The target was a periplasmic heavy metal sensor from Flavobacteriaceae.

Target sequence: MLTKALNIGLMAMNHQIFKYFIFQNSNTMKKLILLLTLFIGFAAQAQDPFLQKDADDYEIRADALTETYNAELALTSKQELLFKKKIEEFLPRYDKIRQNLEGREKLNSLLSLGEEESAEMRDILTQPQFDLYVRLKEKIQPLGRVDTKQKK

Starting nanobody sequence: DVQLVESGGGLVNPGGSLRLSCAASGRTISFQIVGWFRQAPGKEREFVVAITAKRTIKDAVSLEGRFTISRDNAKNTVYLQINSLRPEDTAVYYCASAPIENLYRVGAPDGWDYWGQGTLVTVSS

Co-folded model of the target and the binder:
């Protein structure tokens, strides 16, 4: 049963790989990509793509989130360091879900990851801090603005 | 949801100073990144500076220390102080906001959710 589904998936993936490979090697596609690149550059793209590529700086993102939470939580210096490191550990996992999943599966995976993150924060925060952290999380780390709230 | 309104633009002489304001309504911006962009005639909108809760984020190459961003959460307002104005600073200045998790995209206009209508700064020659 599983073998038939895998064979169908492998056949489809091979076909897409061949189409993708041929498409990528076309001289016409190379000329189109070059023209699009020139248009983007000529349209004065204000943003450096390397700046976005360098935004794998999870430490800077974790600092910003921790500062935002700390304005409300009044963390000790030790808690702030541990909280920041915990945020920094989870950010790549959030990014991976957002990059690889869509729709309800993305939402459910983000919710599950968020619960795991919160469970680990219990070891860092006092109970009053943790209760506030949970309430703040929806405002400070919303799951997504393009994902409309699911009706229940 | 959030509405942003810029003010404080106008005509100034070279070497002068100007303070722009970005007033937010509808929702507090204390949990958001707020940034300033500018667009000169015939050019694309470009990032100037942004602020989180306590940290300033700027493009070090394009900012010679003449731009200072600050935040007043009690007034739900962000300011841009521009000193030593030059004719090349002439542009429409836009305020924008986004959630903190969008920080890695701060330099790109499509990383921002809400935009003001802009305020014109003209530096005479």
């Amino acid at each position: 049963m599983l073998t038939k589904a895998l064979n169908i998936g492998l056949m489809a993936m091979n076909h897409q790989i061949f189409k993708y490979f041929i498409f990528q090697n076309s001289n016409t596609m190379k000329k189109l990509i070059l023209l699009l690149t020139l248009f983007i550059g000529f349209a004065a793209q204000a943003q450096d793509p390397f700046l976005q590529k360098d935004a794998d700086d999870y430490e800077i993102r974790a600092d910003a989130l921790t500062e935002t939470y700390n304005a409300e939580l009044a963390l000790t210096s030790k808690q702030e360091l541990l909280f920041k490191k915990k945020i920094e550990e989870f950010l790549p996992r959030y990014d991976k879900i957002r990059q690889n999943l869509e729709g309800r599966e993305k939402l459910n995976s983000l919710l599950s990851l968020g619960e795991e993150e919160s469970a680990e924060m219990r070891d860092i925060l006092t109970q009053p801090q943790f209760d506030l952290y949970v309430r703040l999380k929806e405002k400070i780390q919303p799951l997504g603005r393009v994902d409309t709230k699911q009706k229940k | 949801d959030v509405q942003l309104v810029e003010s404080g633009g106008g005509l100034v002489n070279p070497g002068g100073s100007l303070r722009l304001s970005c007033a937010a309504s509808g929702r507090t911006i204390s949990f958001q990144i707020v940034g300033w962009f500018r667009q000169a005639p015939g050019k694309e909108r470009e990032f100037v500076v942004a602020i989180t809760a306590k940290r300033t984020i700027k493009d070090a190459v394009s900012l010679e220390g003449r731009f200072t961003i600050s935040r007043d959460n009690a007034k739900n307002t962000v300011y841009l102080q521009i000193n030593s104005l030059r004719p090349e600073d002439t542009a429409v200045y836009y305020c924008a906001s986004a959630p903190i998790e969008n920080l890695y995209r701060v330099g790109a206009p499509d990383g921002w959710d809400y935009w003001g209508q802009g305020t014109l700064v003209t530096v005479s020659s």

Every structure and binding outcome described here was computed, and none was measured.

The first step made Asn102Thr+Gly107Thr+Asp113Glu in the binder's CDR3 loop (numbered sequentially along the chain). The parent, here the starting design, had no reliable pose, so the old residues had no assignable contacts. The predicted interface was about as good as the parent's, and the parent was kept. Thr102 lay against target Arg98, without evident benefit, while the other two made no lasting contact.

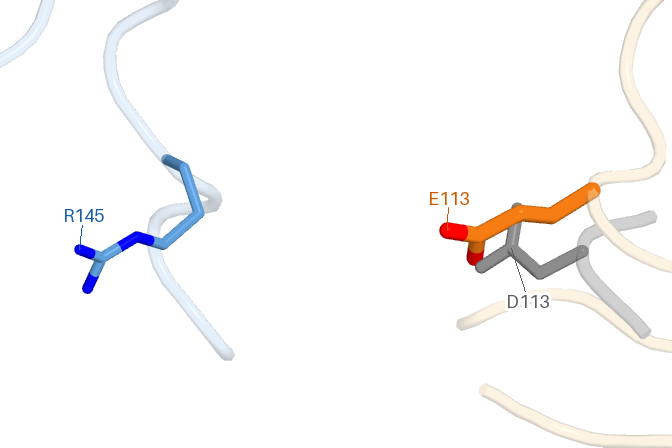
Asp113Glu beside target Arg145, with the old side chain gray, the new one orange and the target blue. Each close-up shows one of several predicted models, with close polar atoms joined by dashes; the text follows the consensus of the predictions, so the two can differ.

The second step, Pro99Glu+Ile100Ser+Tyr104Trp, replaced three other CDR3 residues whose partners were unknown. Predictions suggested that this variant might well bind less tightly than the parent. It too lacked a dependable pose, so no contact explained the loss.

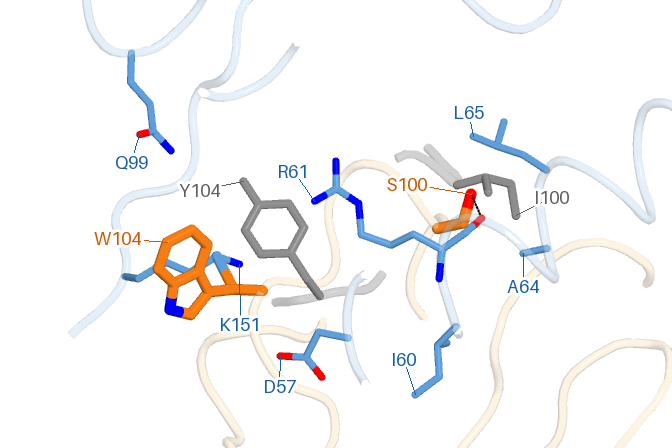
Ile100Ser+Tyr104Trp, with target residues including Asp57, Ile60, Arg61 and Leu65.

Phe31Gln exchanged an aromatic CDR1 residue, also without defined contacts, for a polar amide. It was predicted to disfavor complex formation. The binder's placement stayed uncertain, although the loss of hydrophobic surface was a possible cause.

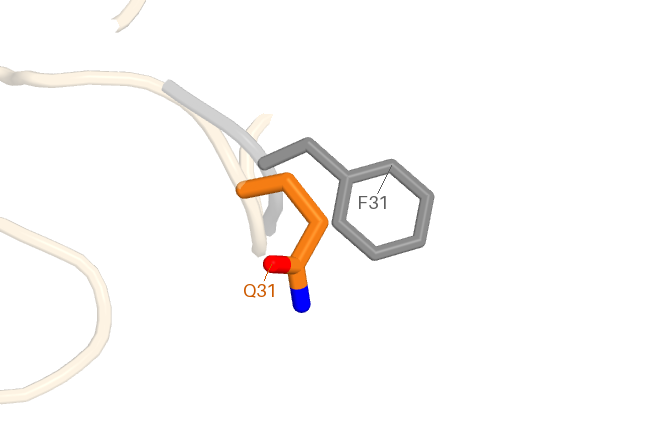
Phe31Gln, with the old binder laid onto the new pose and no target residue near enough to draw.

Arg55Asn+Glu101His+Leu103Ile removed a positive charge from CDR2 and a negative one from CDR3, and moved the branch point of an aliphatic side chain. None of the old residues had known partners. For predicted binding, the combination was detrimental, and no trustworthy pose emerged to show why.

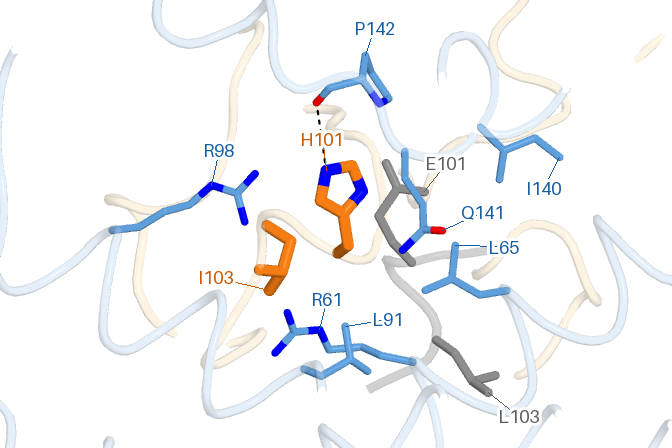
Glu101His+Leu103Ile, with target residues including Arg61, Leu65, Arg98 and Ile140.

Phe31Pro+Thr52Asp+Pro109Ala altered all three loops of the still unplaced parent. The modelled interface was likely worse than the parent's. Adding one proline and removing another could have reshaped the loops, but there was no settled pose in which to check this.

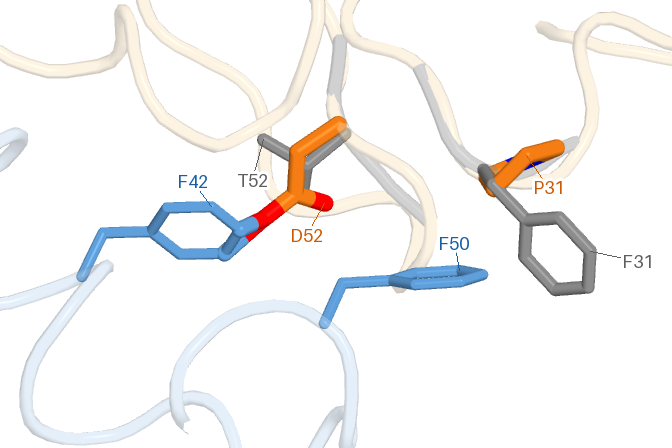
Phe31Pro+Thr52Asp near target Phe42 and Phe50, with the old binder laid onto the new pose.

Phe31Arg put a long, cationic side chain in place of the same CDR1 ring. Taken alone, it was expected to bind less tightly than the parent. Its contacts were unresolved, but together with the glutamine result it suggested that this position preferred phenylalanine to polar residues.

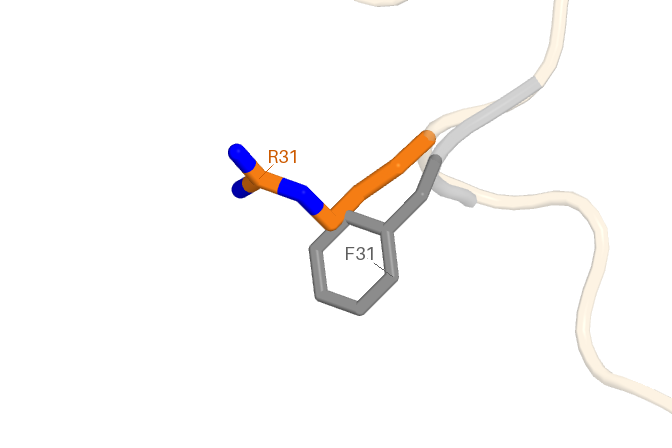
Phe31Arg, with the old binder superimposed on the new pose and no target residue within drawing range.

Asp110Asn neutralized a CDR3 carboxylate with no known partner. In the predictions it left complex formation essentially unaffected, and it was not carried forward. The pose remained undefined, and nothing indicated that this charge mattered.

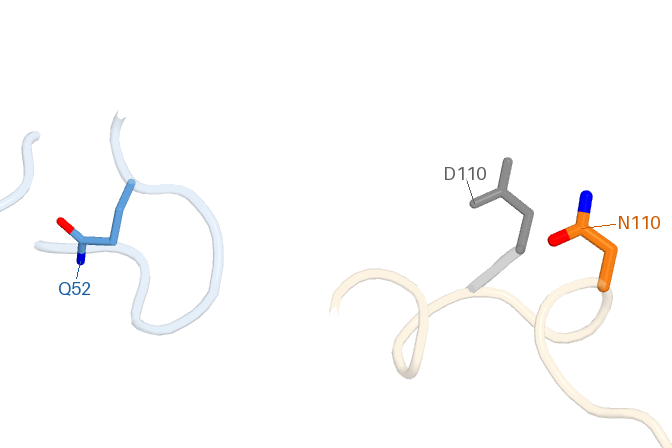
Asp110Asn beside target Gln52.

Gly107Arg+Asp110Phe+Asp113Lys replaced a glycine and two acids, again without assignable contacts, making CDR3 considerably more positive. The set was computed to be detrimental to binding. With no credible placement, the cause could not be traced.

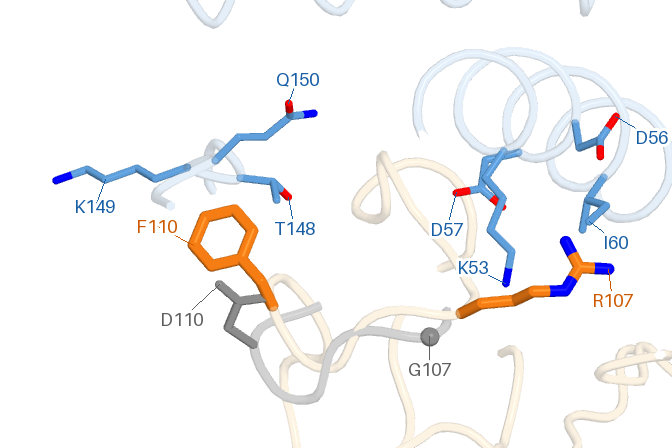
Gly107Arg+Asp110Phe, with target residues including Lys53, Asp56, Asp57 and Lys149.

Asn102Tyr replaced a small CDR3 amide, whose surroundings were undefined, with a phenol. The predicted interface was far better than that of the starting design, and this variant became the parent. The binder now took a defined pose, in which Tyr102 packed against target Arg98 and Arg145 and hydrogen-bonded to the backbone of target Pro142. Aromatic rings pair well with arginine's flat, cationic group, which may explain a gain not seen in the earlier variant carrying threonine here.

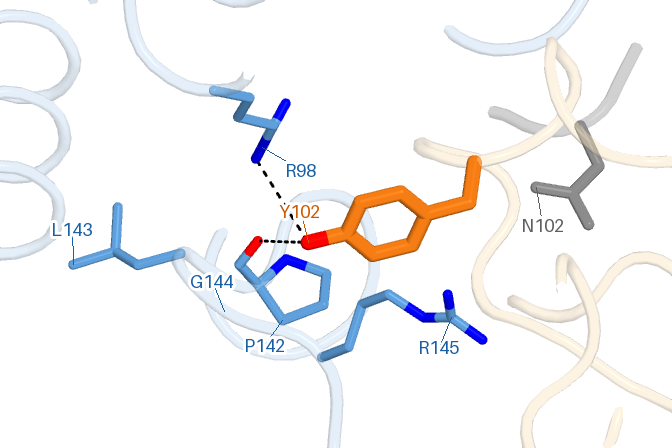
Asn102Tyr among target Arg98, Pro142, Leu143, Gly144 and Arg145.

Asp59Glu+Tyr102Phe+Arg105Lys removed the hydroxyl of that tyrosine and made two conservative exchanges. In the parent, Asp59 of CDR2 had no stable contact, and Arg105 sat near the like charge of target Arg145. The variant was predicted to bind less tightly and was dropped. Phe102 still met both target arginines but lacked the hydrogen bond, while Glu59 and Lys105 only grazed the target. The pose shifted, and despite some new contacts, binder Phe31 lost target Leu136 and binder Ile100 lost target Thr68 and Ile140. These losses may have contributed, but no replacement could be singled out.

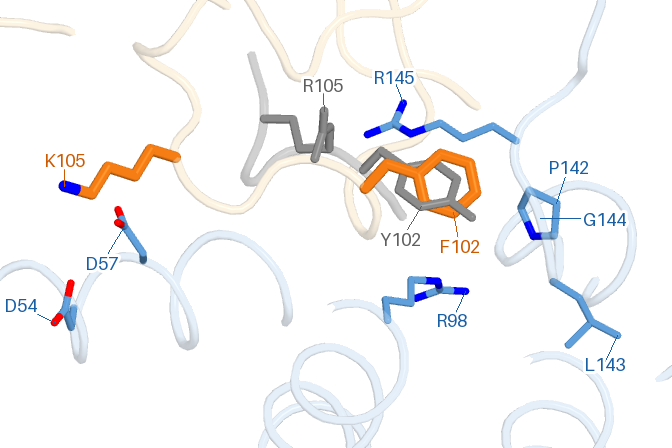
Tyr102Phe+Arg105Lys, with target residues including Asp57, Arg98, Pro142 and Arg145.

The next step was Lys58His+Ile100Leu+Trp112Ser. Ile100 had rested on target Ala64, Leu65, Thr68 and Ile140, whereas Lys58 and Trp112 only brushed target Pro49 and Arg145, respectively. The set likely disfavored complex formation in the model. The binder adopted a different pose, with Leu100 missing target Ile140, His58 making no steady contact and Ser112 skimming target Gly144. Isoleucine's branching may have fitted this largely nonpolar patch better, although either of the other replacements could have been responsible.

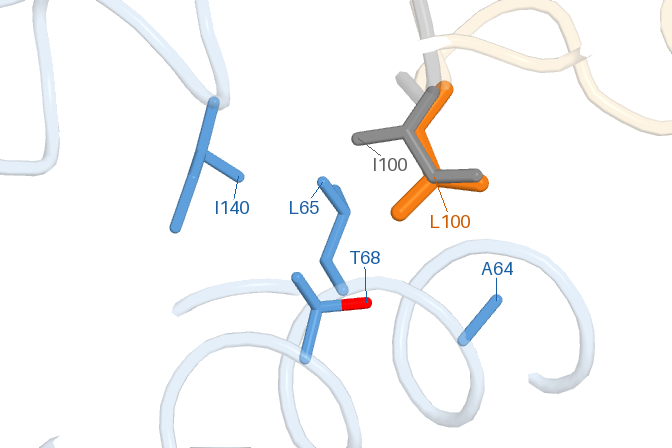
Ile100Leu against target Ala64, Leu65, Thr68 and Ile140, with the old binder laid onto the new pose.

Tyr102Asn+Tyr104Asn+Val106Ile removed the ring lying against target Arg98 and Arg145, and a second ring resting on target Arg61; Val106 had no regular partner. For predicted binding the combination was beneficial, and it became the parent. Asn102 and Ile106 made no persistent contact, but Asn104 hydrogen-bonded to target Asp57 while still touching Arg61. In the shifted pose, binder Phe31 reached target Thr68, binder Gln32 bonded to the backbone of target Lys139, and the backbone of binder Glu101 traded target Ile140 for Arg61 as its partner. These polar contacts perhaps outweighed the loss of Tyr102, which was evidently dispensable in this arrangement.

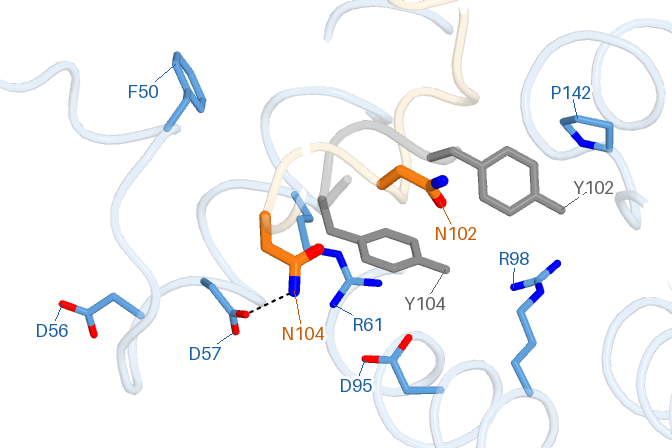
Tyr104Asn+Tyr102Asn, with target residues including Asp57, Arg61, Arg98 and Pro142.

Arg55His+Gly107Phe+Asp113Thr followed. Arg55 had formed a salt bridge with target Glu67, Gly107 had lightly touched target Leu51, and the Asp113 backbone had bonded to target Arg145. The computed interface was likely worse than the parent's. His55 hydrogen-bonded to Glu67, Phe107 met target Lys53, and Thr113 kept the backbone bond, but the pose moved and binder Phe31 lost target Thr68 and Leu136. Weaker charge complementarity and disturbed CDR1 packing were both plausible causes.

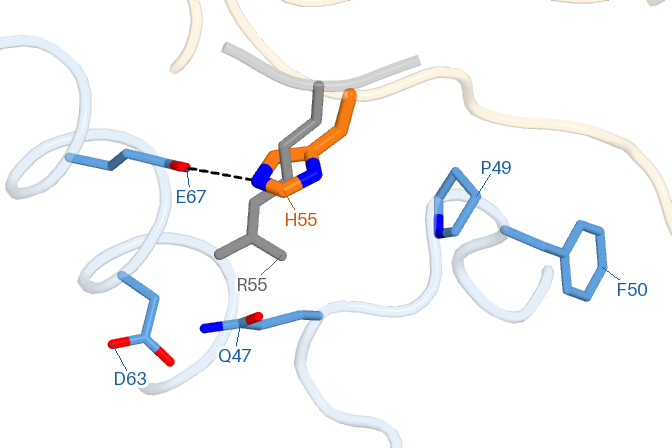
Arg55His, with target Gln47, Pro49, Phe50, Asp63 and Glu67.

Glu101Thr+Leu103Ile+Asn104Gly changed three residues that contacted target Arg61. Glu101 had also formed a salt bridge with target Arg98, Leu103 had touched target Ile60, and Asn104 had bonded to target Asp57. By prediction, this variant might well bind less tightly than the parent. Thr101 hydrogen-bonded to Arg61 but had no salt bridge, Ile103 added target Phe50 and Ala64, and Gly104 made only glancing contacts. The extra packing apparently did not offset the lost polar interactions or the flexibility of glycine.

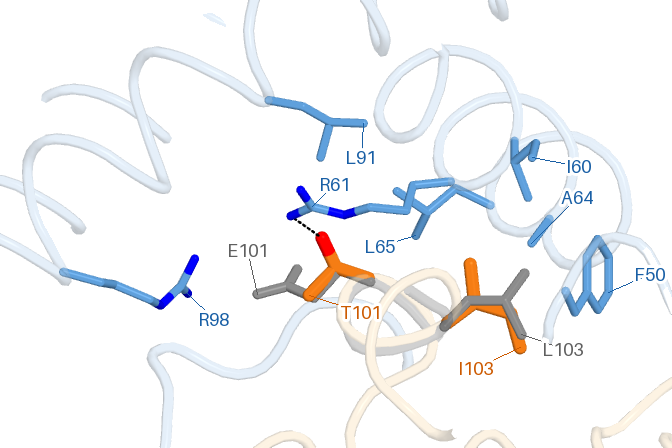
Glu101Thr+Leu103Ile, with target residues including Phe50, Ile60, Arg61 and Arg98.

In Pro99Gly+Leu103Phe+Asn104Phe, the old proline had lain against target Pro142, and the other two residues against the target surface around Arg61. The set was predicted to disfavor complex formation strongly. No reliable pose survived, so the contacts offered no explanation; a loosened loop carrying two bulky rings may simply have fitted poorly.

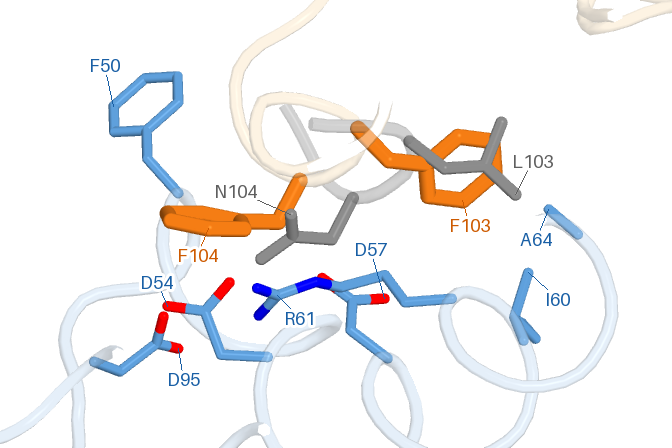
Leu103Phe+Asn104Phe, with target residues including Phe50, Asp57, Ile60 and Arg61.

Arg27Lys+Arg55Asn+Asn104Gln replaced a CDR1 arginine without steady contacts, along with the partners of target Glu67 and Asp57. For modelled binding it was highly detrimental, and the binder could no longer be placed with confidence. Removing a salt bridge while lengthening a hydrogen-bonding side chain may have disturbed two anchors at once.

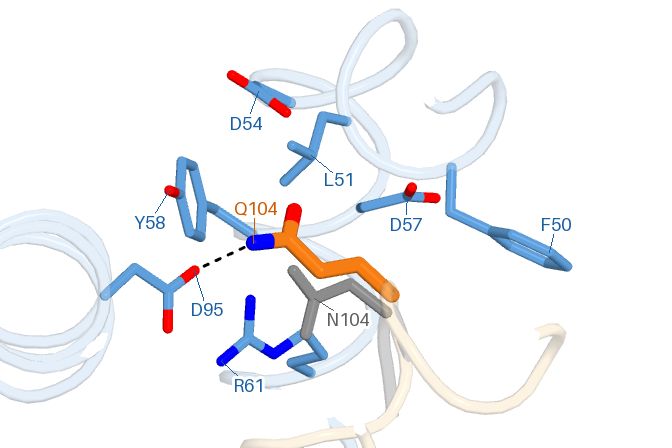
Asn104Gln, with target residues including Asp54, Asp57, Tyr58 and Arg61.

Glu101Thr+Asn102Tyr+Leu103Met was made on the same parent, in which Glu101 paired with target Arg98, Asn102 had no consistent partner, and Leu103 rested on target Ile60 and Arg61. The predicted interface was likely better than the parent's, and the replacements were kept. Thr101 touched target Gln141, and Met103 spread across target Phe50, Ala55, Arg61 and Ala64. Tyr102 regained its earlier contacts and added a hydrogen bond to Arg98. As the pose shifted, binder Phe47, Ala53 and Thr56 met target Gln52, Glu67 and Pro49, respectively, while binder Gln32 and Asn104 lost their hydrogen bonds. Tyrosine plausibly took over from glutamate at Arg98, and flexible methionine may have suited the neighboring surface, but their contributions were not separated.

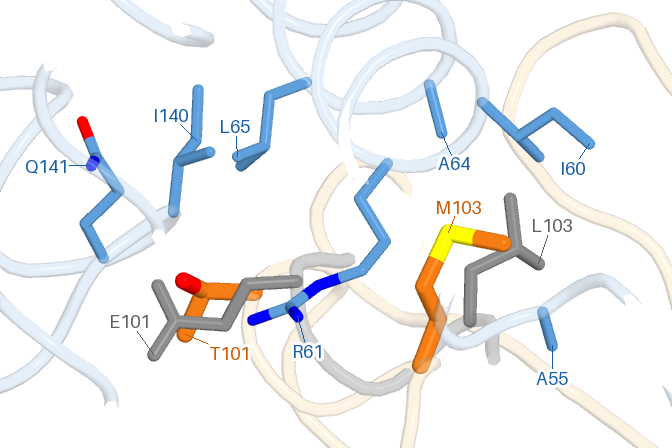
Leu103Met+Glu101Thr, with target residues including Ala55, Arg61, Ala64 and Gln141.

This design was the best overall, with a confidently modelled interface and far better predicted binding than the start, from which it differed by Glu101Thr+Asn102Tyr+Leu103Met+Tyr104Asn+Val106Ile.

Final sequence: DVQLVESGGGLVNPGGSLRLSCAASGRTISFQIVGWFRQAPGKEREFVVAITAKRTIKDAVSLEGRFTISRDNAKNTVYLQINSLRPEDTAVYYCASAPITYMNRIGAPDGWDYWGQGTLVTVSS

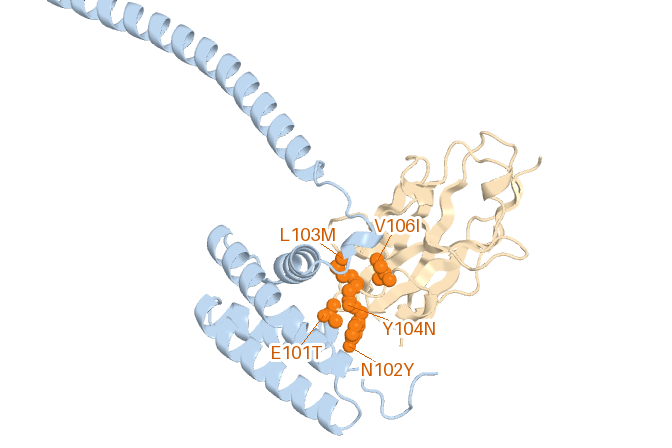
The final complex, with the target pale blue, the binder pale orange and side chains that differ from the start as orange spheres.

Against this target, the predictions favored a CDR3 that combined aromatic, aliphatic and small polar side chains. The clearest preference was for tyrosine at binder position 102, with its ring against target Arg98 and Arg145 and a hydrogen bond to the backbone of target Pro142. Binder Ile100 and Met103 covered the target helix from Arg61 to Thr68, with a compact Asn104 alongside, although the evidence for these came only from combined replacements. In CDR1, Phe31 supplied a hydrophobic ring for target Leu136 and Ile140. Binder Thr56 and Lys58 made backbone hydrogen bonds to the target loop bearing Phe50 and Gln52, and binder Asp113 formed a salt bridge with target Arg145.

The predictions disfavored glutamine or arginine at binder position 31. Less directly, they disfavored every combination that removed binder Arg55, Pro99 or Ile100, or that placed tryptophan, phenylalanine, glutamine or glycine at position 104. Because the pose often moved with the replacements, each preference is best read in the context of the neighboring residues.